Minibinder substitutions against a peptidylprolyl isomerase

The target is a peptidylprolyl isomerase from Clupeocephala.

Target sequence: MGVEIETITPGDGRTFPKKGQTCVVHYVGSLTDGRKFDSSRDRDKPFRFKIGKQEVIRGWEEGVVQMSVGQRAKLTCSPDYAYGNKGHPGIIPPNATLIFDVELLGLE

Starting binder sequence: SLIARFRELRRQKNQNAFGLYILQQHLEALEAKKNLSSAEAAKIKMLRSLIRTTKEAIRRLKRLIEEVEEEWDRRFGGQGRIEDQ

All structures here are computer models, and the effects on binding are predicted from them rather than measured.

Round 1. The substitution p.Glu28Val is predicted to leave binding about the same. Glu28, on the binder's first helix, only grazes target Lys45, and valine makes no lasting contact with the target. The acidic side chain therefore seems to contribute little. The starting design remains the parent sequence, the best so far and the basis for the next variant.

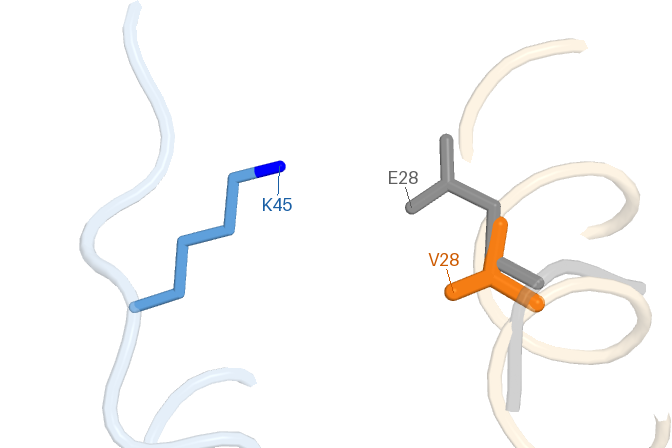
The p.Glu28Val substitution beside target Lys45, with the old side chain in gray, the new one in orange and the target in blue. Throughout, dashed lines are the polar contacts of just the one model drawn; a bond that most other predictions lack is treated as absent in the text.

Round 2. Predicted affinity is much lower with p.Phe18Leu. In the parent sequence, Phe18 reaches from the first helix into a hydrophobic pocket formed by target Phe47, Val56, Ile57, Trp60 and Phe100. Leucine retains only the contact with Phe47. Although it is also nonpolar, its shorter, branched side chain probably cannot fill the space the ring occupies. Phe18 stays.

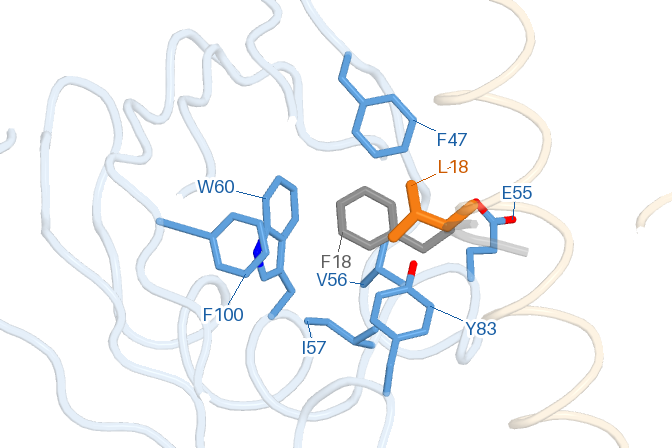
The p.Phe18Leu substitution among target Phe47, Val56, Ile57, Trp60 and Phe100.

Round 3. The substitution p.Gln25Pro is expected to hurt binding severely. Binder Gln25 hydrogen-bonds to target Arg43 and Lys45 and lies against Arg43, whereas the proline variant cannot be placed reliably on the target. Proline lacks both the polar side chain and the backbone NH that a helix needs, so distortion of the first helix is a plausible cause. The variant is dropped.

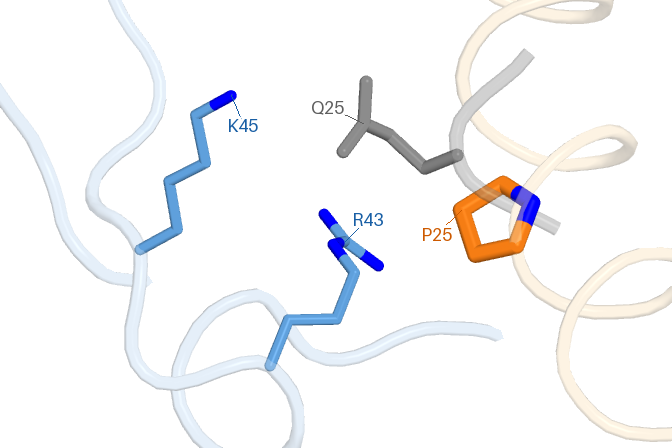
The p.Gln25Pro substitution with target Arg43 and Lys45.

Round 4. With p.Phe18Tyr, predicted affinity is far lower, and the parent sequence stands. Tyrosine adds a hydroxyl to the ring that sits among target Phe47, Val56, Ile57, Trp60 and Phe100. Burying a polar group among these nonpolar side chains could be costly, but the variant yields no dependable bound structure in which to check this.

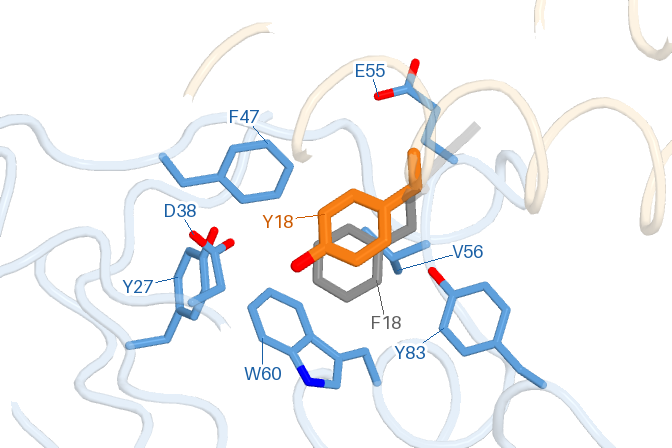
The p.Phe18Tyr substitution with target Tyr27, Asp38, Phe47, Val56 and Trp60.

Round 5. The substitution p.Arg11Ile is predicted to improve binding. Arg11, on the binder's first helix, has no stable partner on the target, and isoleucine makes only a glancing contact with target Arg58. With so little new contact, the benefit may come from removing a positive charge near that arginine. Ile11 enters the parent sequence.

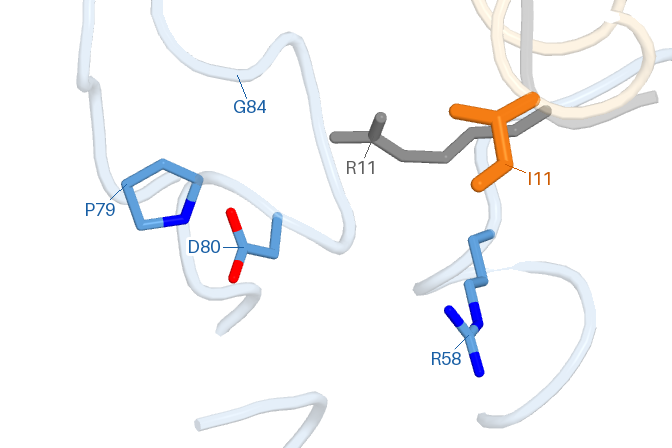
The p.Arg11Ile substitution with target Arg58, Pro79, Asp80 and Gly84.

Round 6. The substitution p.Asn16Arg is predicted to impair binding. Asn16 on the first helix just brushes target His88, while arginine hydrogen-bonds to the backbone of target Gly87. Elsewhere, binder Asn14 loses its hydrogen bond to the backbone of target Val56. The long side chain may shift how the helix sits, though the contacts do not settle the cause. Asn16 is retained.

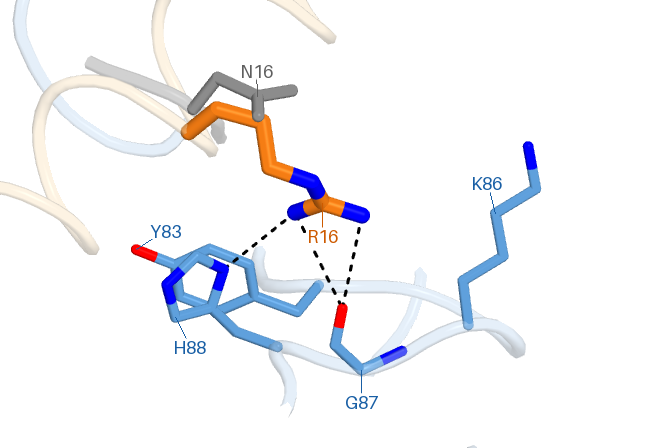
The p.Asn16Arg substitution near target Tyr83, Lys86, Gly87 and His88.

Round 7. Predicted affinity hardly moves with p.Glu28Arg. In the model of the current parent sequence, binder Glu28 forms a salt bridge with target Lys45. Arginine puts a like charge beside that lysine, and binder Gln25 also loses its hydrogen bond to it. Tolerance of this charge reversal suggests that polar contacts with this loop residue are worth little. The substitution is not carried forward.

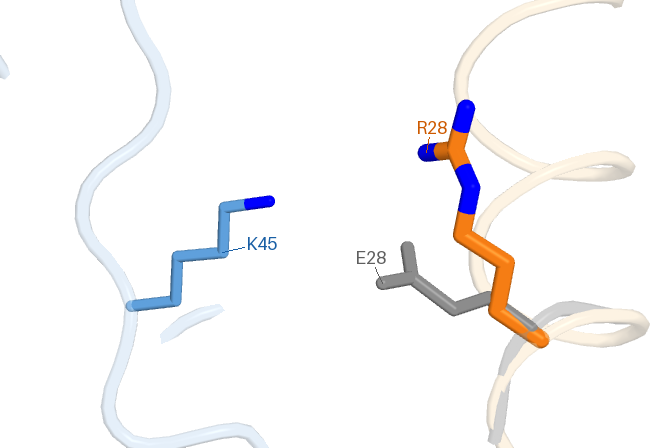
The p.Glu28Arg substitution beside target Lys45.

Round 8. The substitution p.Tyr21Phe is predicted to diminish binding greatly. Either ring at this first-helix position rests against target Phe47, but in the variant binder Gln25 and Glu28 lose their hydrogen bond and salt bridge to target Lys45. Similar losses are tolerated in round 7, so the contacts do not explain the size of the effect. The hydroxyl appears to matter, and Tyr21 stays.

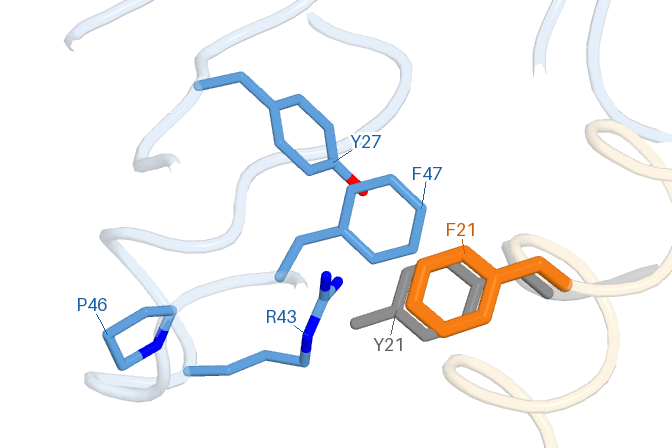
The p.Tyr21Phe substitution with target Tyr27, Arg43, Pro46 and Phe47.

Round 9. Predicted affinity is higher with p.Gly19Ala. The binder backbone here keeps its hydrogen bond to target Tyr83, and alanine adds packing against Tyr83 and His88. Thr54 on the binder's second helix gains a hydrogen bond to target His88, while binder Leu23 loses its packing against target Ile91. The methyl group probably fills a small gap, and it may also steady the first helix, since alanine favors helices more than glycine does. Ala19 joins the parent sequence.

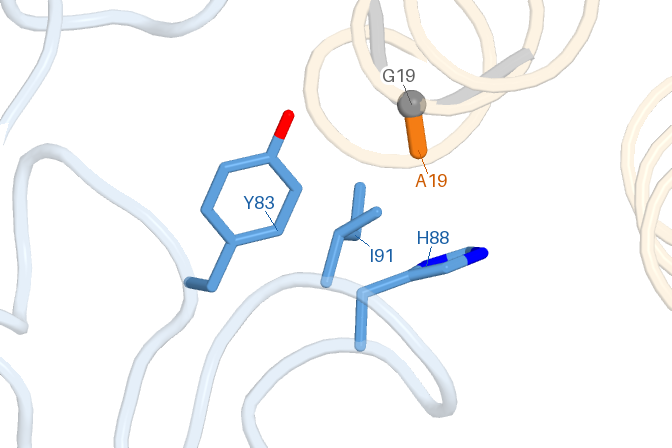
The p.Gly19Ala substitution with target Tyr83, His88 and Ile91.

Round 10. The substitution p.Asn14Gly is expected to help binding. Asn14 on the first helix lies against target Gln54 and hydrogen-bonds to it and to the Val56 backbone, whereas glycine only skims the target from Gln54 to Ile57. Nearby, binder Ile11 now packs against target Arg58, and binder Lys13 hydrogen-bonds to the Gln54 backbone. Binder Arg10 loses a hydrogen bond to Gln54 and approaches the like charge of target Lys19. Removing the side chain may let the helix settle into a fit that outweighs the lost bonds. Gly14 becomes part of the parent sequence.

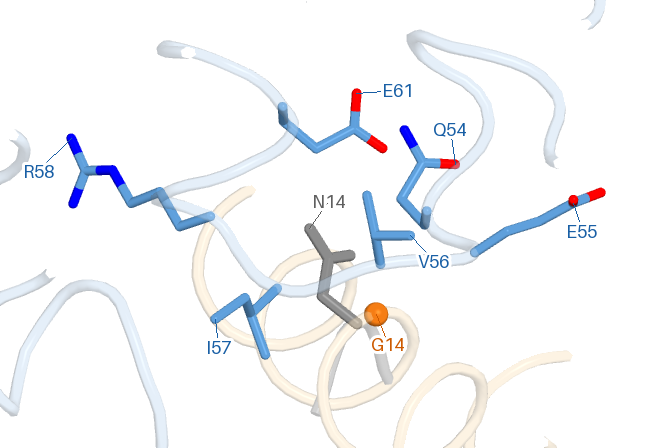
The p.Asn14Gly substitution alongside target Gln54, Glu55, Val56, Ile57 and Arg58.

Round 11. With p.Gly14Glu, predicted affinity is lower. Glutamate packs against target Gln54 but brings its negative charge close to target Glu61. Binder Ile11 loses its packing against target Arg58, and binder Lys13 its bond to the Gln54 backbone. Both bulk and repulsion may contribute, consistent with a position that has little room for a side chain. Gly14 is kept.

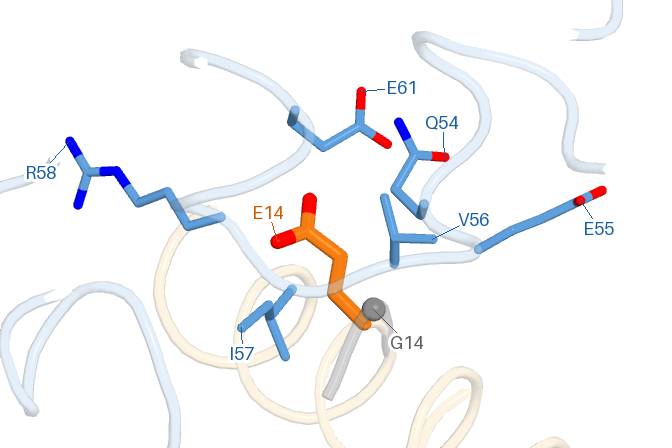
The p.Gly14Glu substitution with target Gln54, Val56, Arg58 and Glu61.

Round 12. The substitution p.Leu23Pro is predicted to impair binding severely and is discarded. Binder Leu23 touches target His88 and Ile91 only lightly, and proline has no lasting contact. Although binder Gly14 gains a backbone hydrogen bond with target Gln54, binder Gln15 and His26 lose their bonds to target Tyr83 and Asp38, respectively, and binder Leu50 comes away from target Pro89. Such scattered losses suggest that proline deforms the first helix and displaces the second.

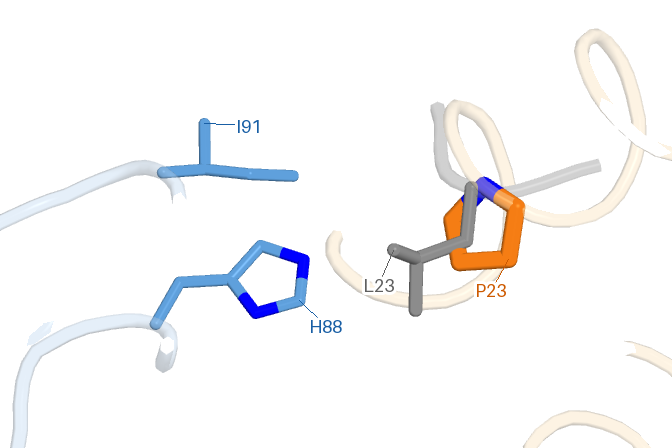
The p.Leu23Pro substitution near target His88 and Ile91.

Round 13. The substitution p.Ile11Glu is expected to make little difference to binding. Like isoleucine, glutamate lies against target Arg58, and it adds a salt bridge to it. The cost of stripping water from the charges may offset their attraction. Together with round 5, this suggests that avoiding a positive charge here matters more than pairing with the arginine. The parent sequence keeps Ile11.

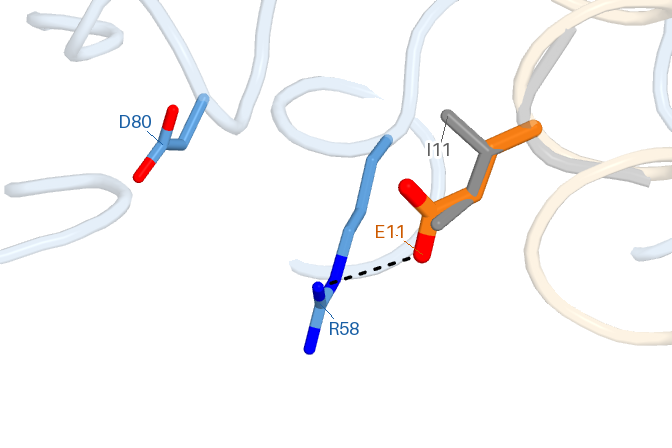
The p.Ile11Glu substitution with target Arg58 and Asp80.

Round 14. Predicted affinity is far lower with p.Phe18Val. Of the pocket residues that binder Phe18 contacts, valine reaches only target Val56, and the backbone hydrogen bond with target Glu55 disappears. Binder Ile11 and Lys13 also lose their contacts with target Arg58 and Gln54, though binder Arg10 gains a hydrogen bond to Gln54. Valine is probably too short for the pocket, and its branching suits a helix poorly. Phe18 remains.

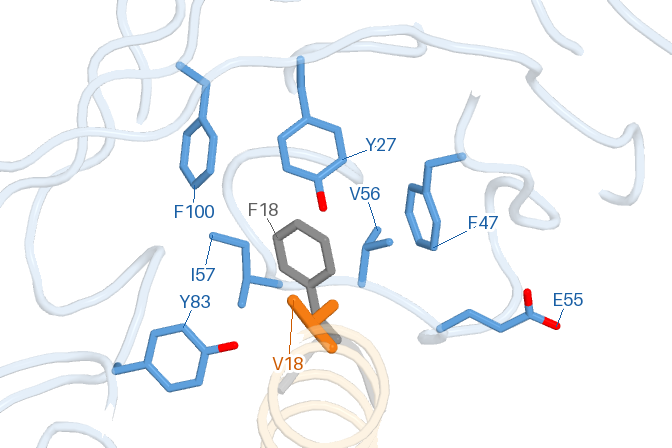
The p.Phe18Val substitution among target Phe47, Glu55, Val56, Ile57 and Phe100.

Round 15. With p.Phe18Met, predicted binding is essentially unchanged. Methionine gives up the contact with target Phe47 but keeps those with Val56, Ile57, Trp60 and Phe100, along with the backbone bond to Glu55. Its flexible, unbranched chain seems able to reach parts of the pocket that leucine and valine miss. With no clear advantage, it does not replace Phe18.

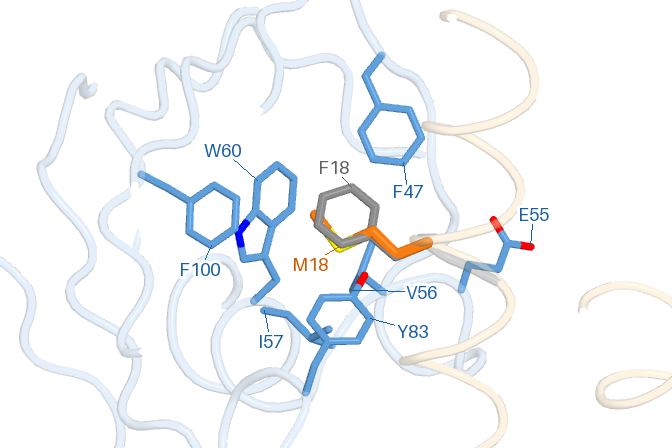
The p.Phe18Met substitution among target Phe47, Val56, Ile57, Trp60 and Phe100.

Round 16. The substitution p.Tyr21Met is expected to hurt binding. Methionine still rests against target Phe47. Binder Gln25 switches its hydrogen bond from target Lys45 to Arg43, binder Ile22 gains contact with target Phe37, and binder Thr54 stops packing against target His88. These shifts give no clear cause, but as in round 8, nonpolar contact with Phe47 seems insufficient to replace tyrosine. Tyr21 is retained.

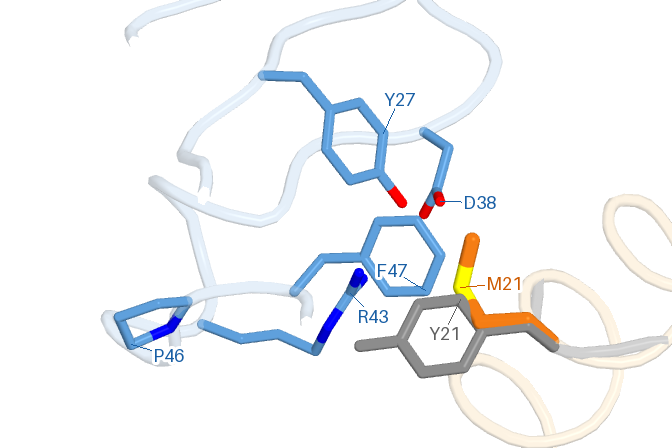
The p.Tyr21Met substitution with target Tyr27, Asp38, Arg43, Pro46 and Phe47.

Round 17. No clear change in binding is predicted for p.Asn16Ser. Serine gives up the faint contact between binder Asn16 and target His88, while binder Leu23 regains its packing against target Ile91. Position 16 appears to accept small polar residues more readily than the long, charged arginine of round 6. The parent sequence is unchanged.

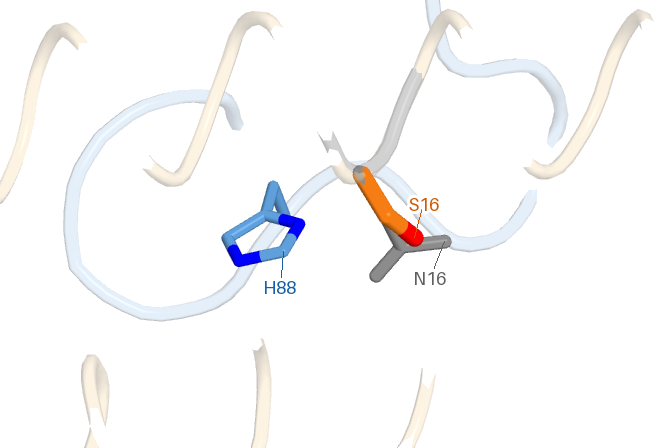
The p.Asn16Ser substitution near target His88.

Round 18. The substitution p.Gln25Glu is predicted to be roughly neutral for binding. Binder Gln25 lies against target Arg43 and hydrogen-bonds to Lys45, while glutamate packs against both and forms salt bridges with them. The charges are complementary, but competition from water may leave these pairs no more favorable than the glutamine contacts. Gln25 stays.

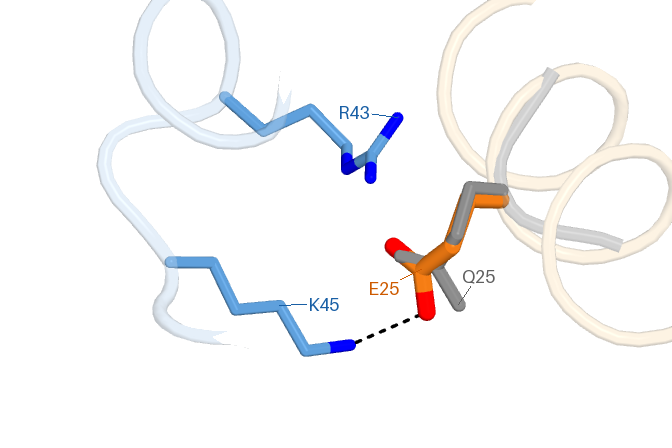
The p.Gln25Glu substitution with target Arg43 and Lys45.

Round 19. The substitution p.Phe18Trp is predicted to diminish binding. Tryptophan keeps all the pocket contacts of binder Phe18 and the backbone bond to target Glu55, and it also reaches target Tyr27. Lost contacts therefore cannot explain the result, and the larger ring may instead crowd the pocket. The variant is set aside.

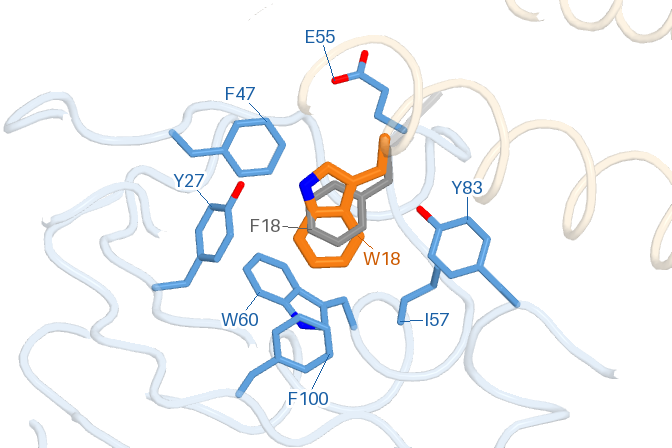
The p.Phe18Trp substitution among target Tyr27, Phe47, Ile57, Trp60 and Phe100.

The best design of the series carries p.Arg11Ile + p.Asn14Gly + p.Gly19Ala. Its predicted affinity is much higher than that of the starting design, and its interface is modelled with confidence.

Final binder sequence: SLIARFRELRIQKGQNAFALYILQQHLEALEAKKNLSSAEAAKIKMLRSLIRTTKEAIRRLKRLIEEVEEEWDRRFGGQGRIEDQ

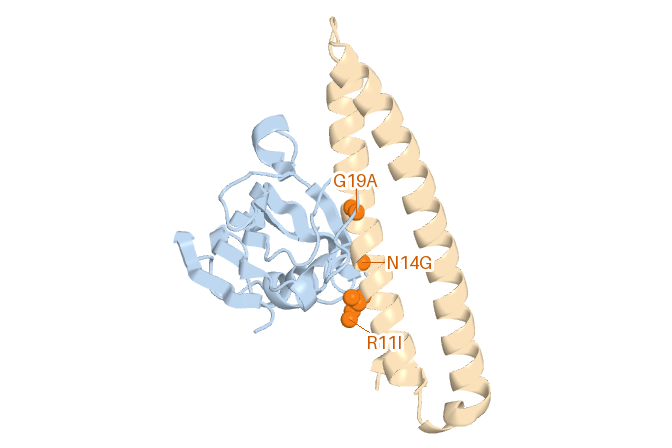
The whole final complex, with the target in pale blue, the binder in pale orange and the side chains that differ from the start as orange spheres.

Against this target, the predictions favor an unbroken helix anchored by binder position 18 in the pocket of target Phe47, Val56, Ile57, Trp60 and Phe100. Phenylalanine or methionine suits that position, while tryptophan fares worse and leucine, valine and tyrosine far worse. Binder position 21, against target Phe47, favors tyrosine over methionine and especially phenylalanine. Small residues are preferred close by: glycine at 14, along the target's Gln54 to Ile57 loop, and alanine at 19, against target Tyr83 and His88. At binder position 11, facing target Arg58, isoleucine or glutamate is preferable to arginine.

The polar contacts allow more freedom, with glutamine or glutamate at binder position 25, asparagine or serine at 16, and glutamate, valine or arginine at 28. Added salt bridges bring no clear predicted gain. The final model also uses binder Gln15 against target Ala82 and Tyr83, binder Ile22 and His26 against target Asp38, and binder Leu50 and Thr54 against target Pro89 and His88, although their preferences are untested. The predictions argue against glutamate at binder position 14, arginine at 16 and, strongly, proline at 23 or 25.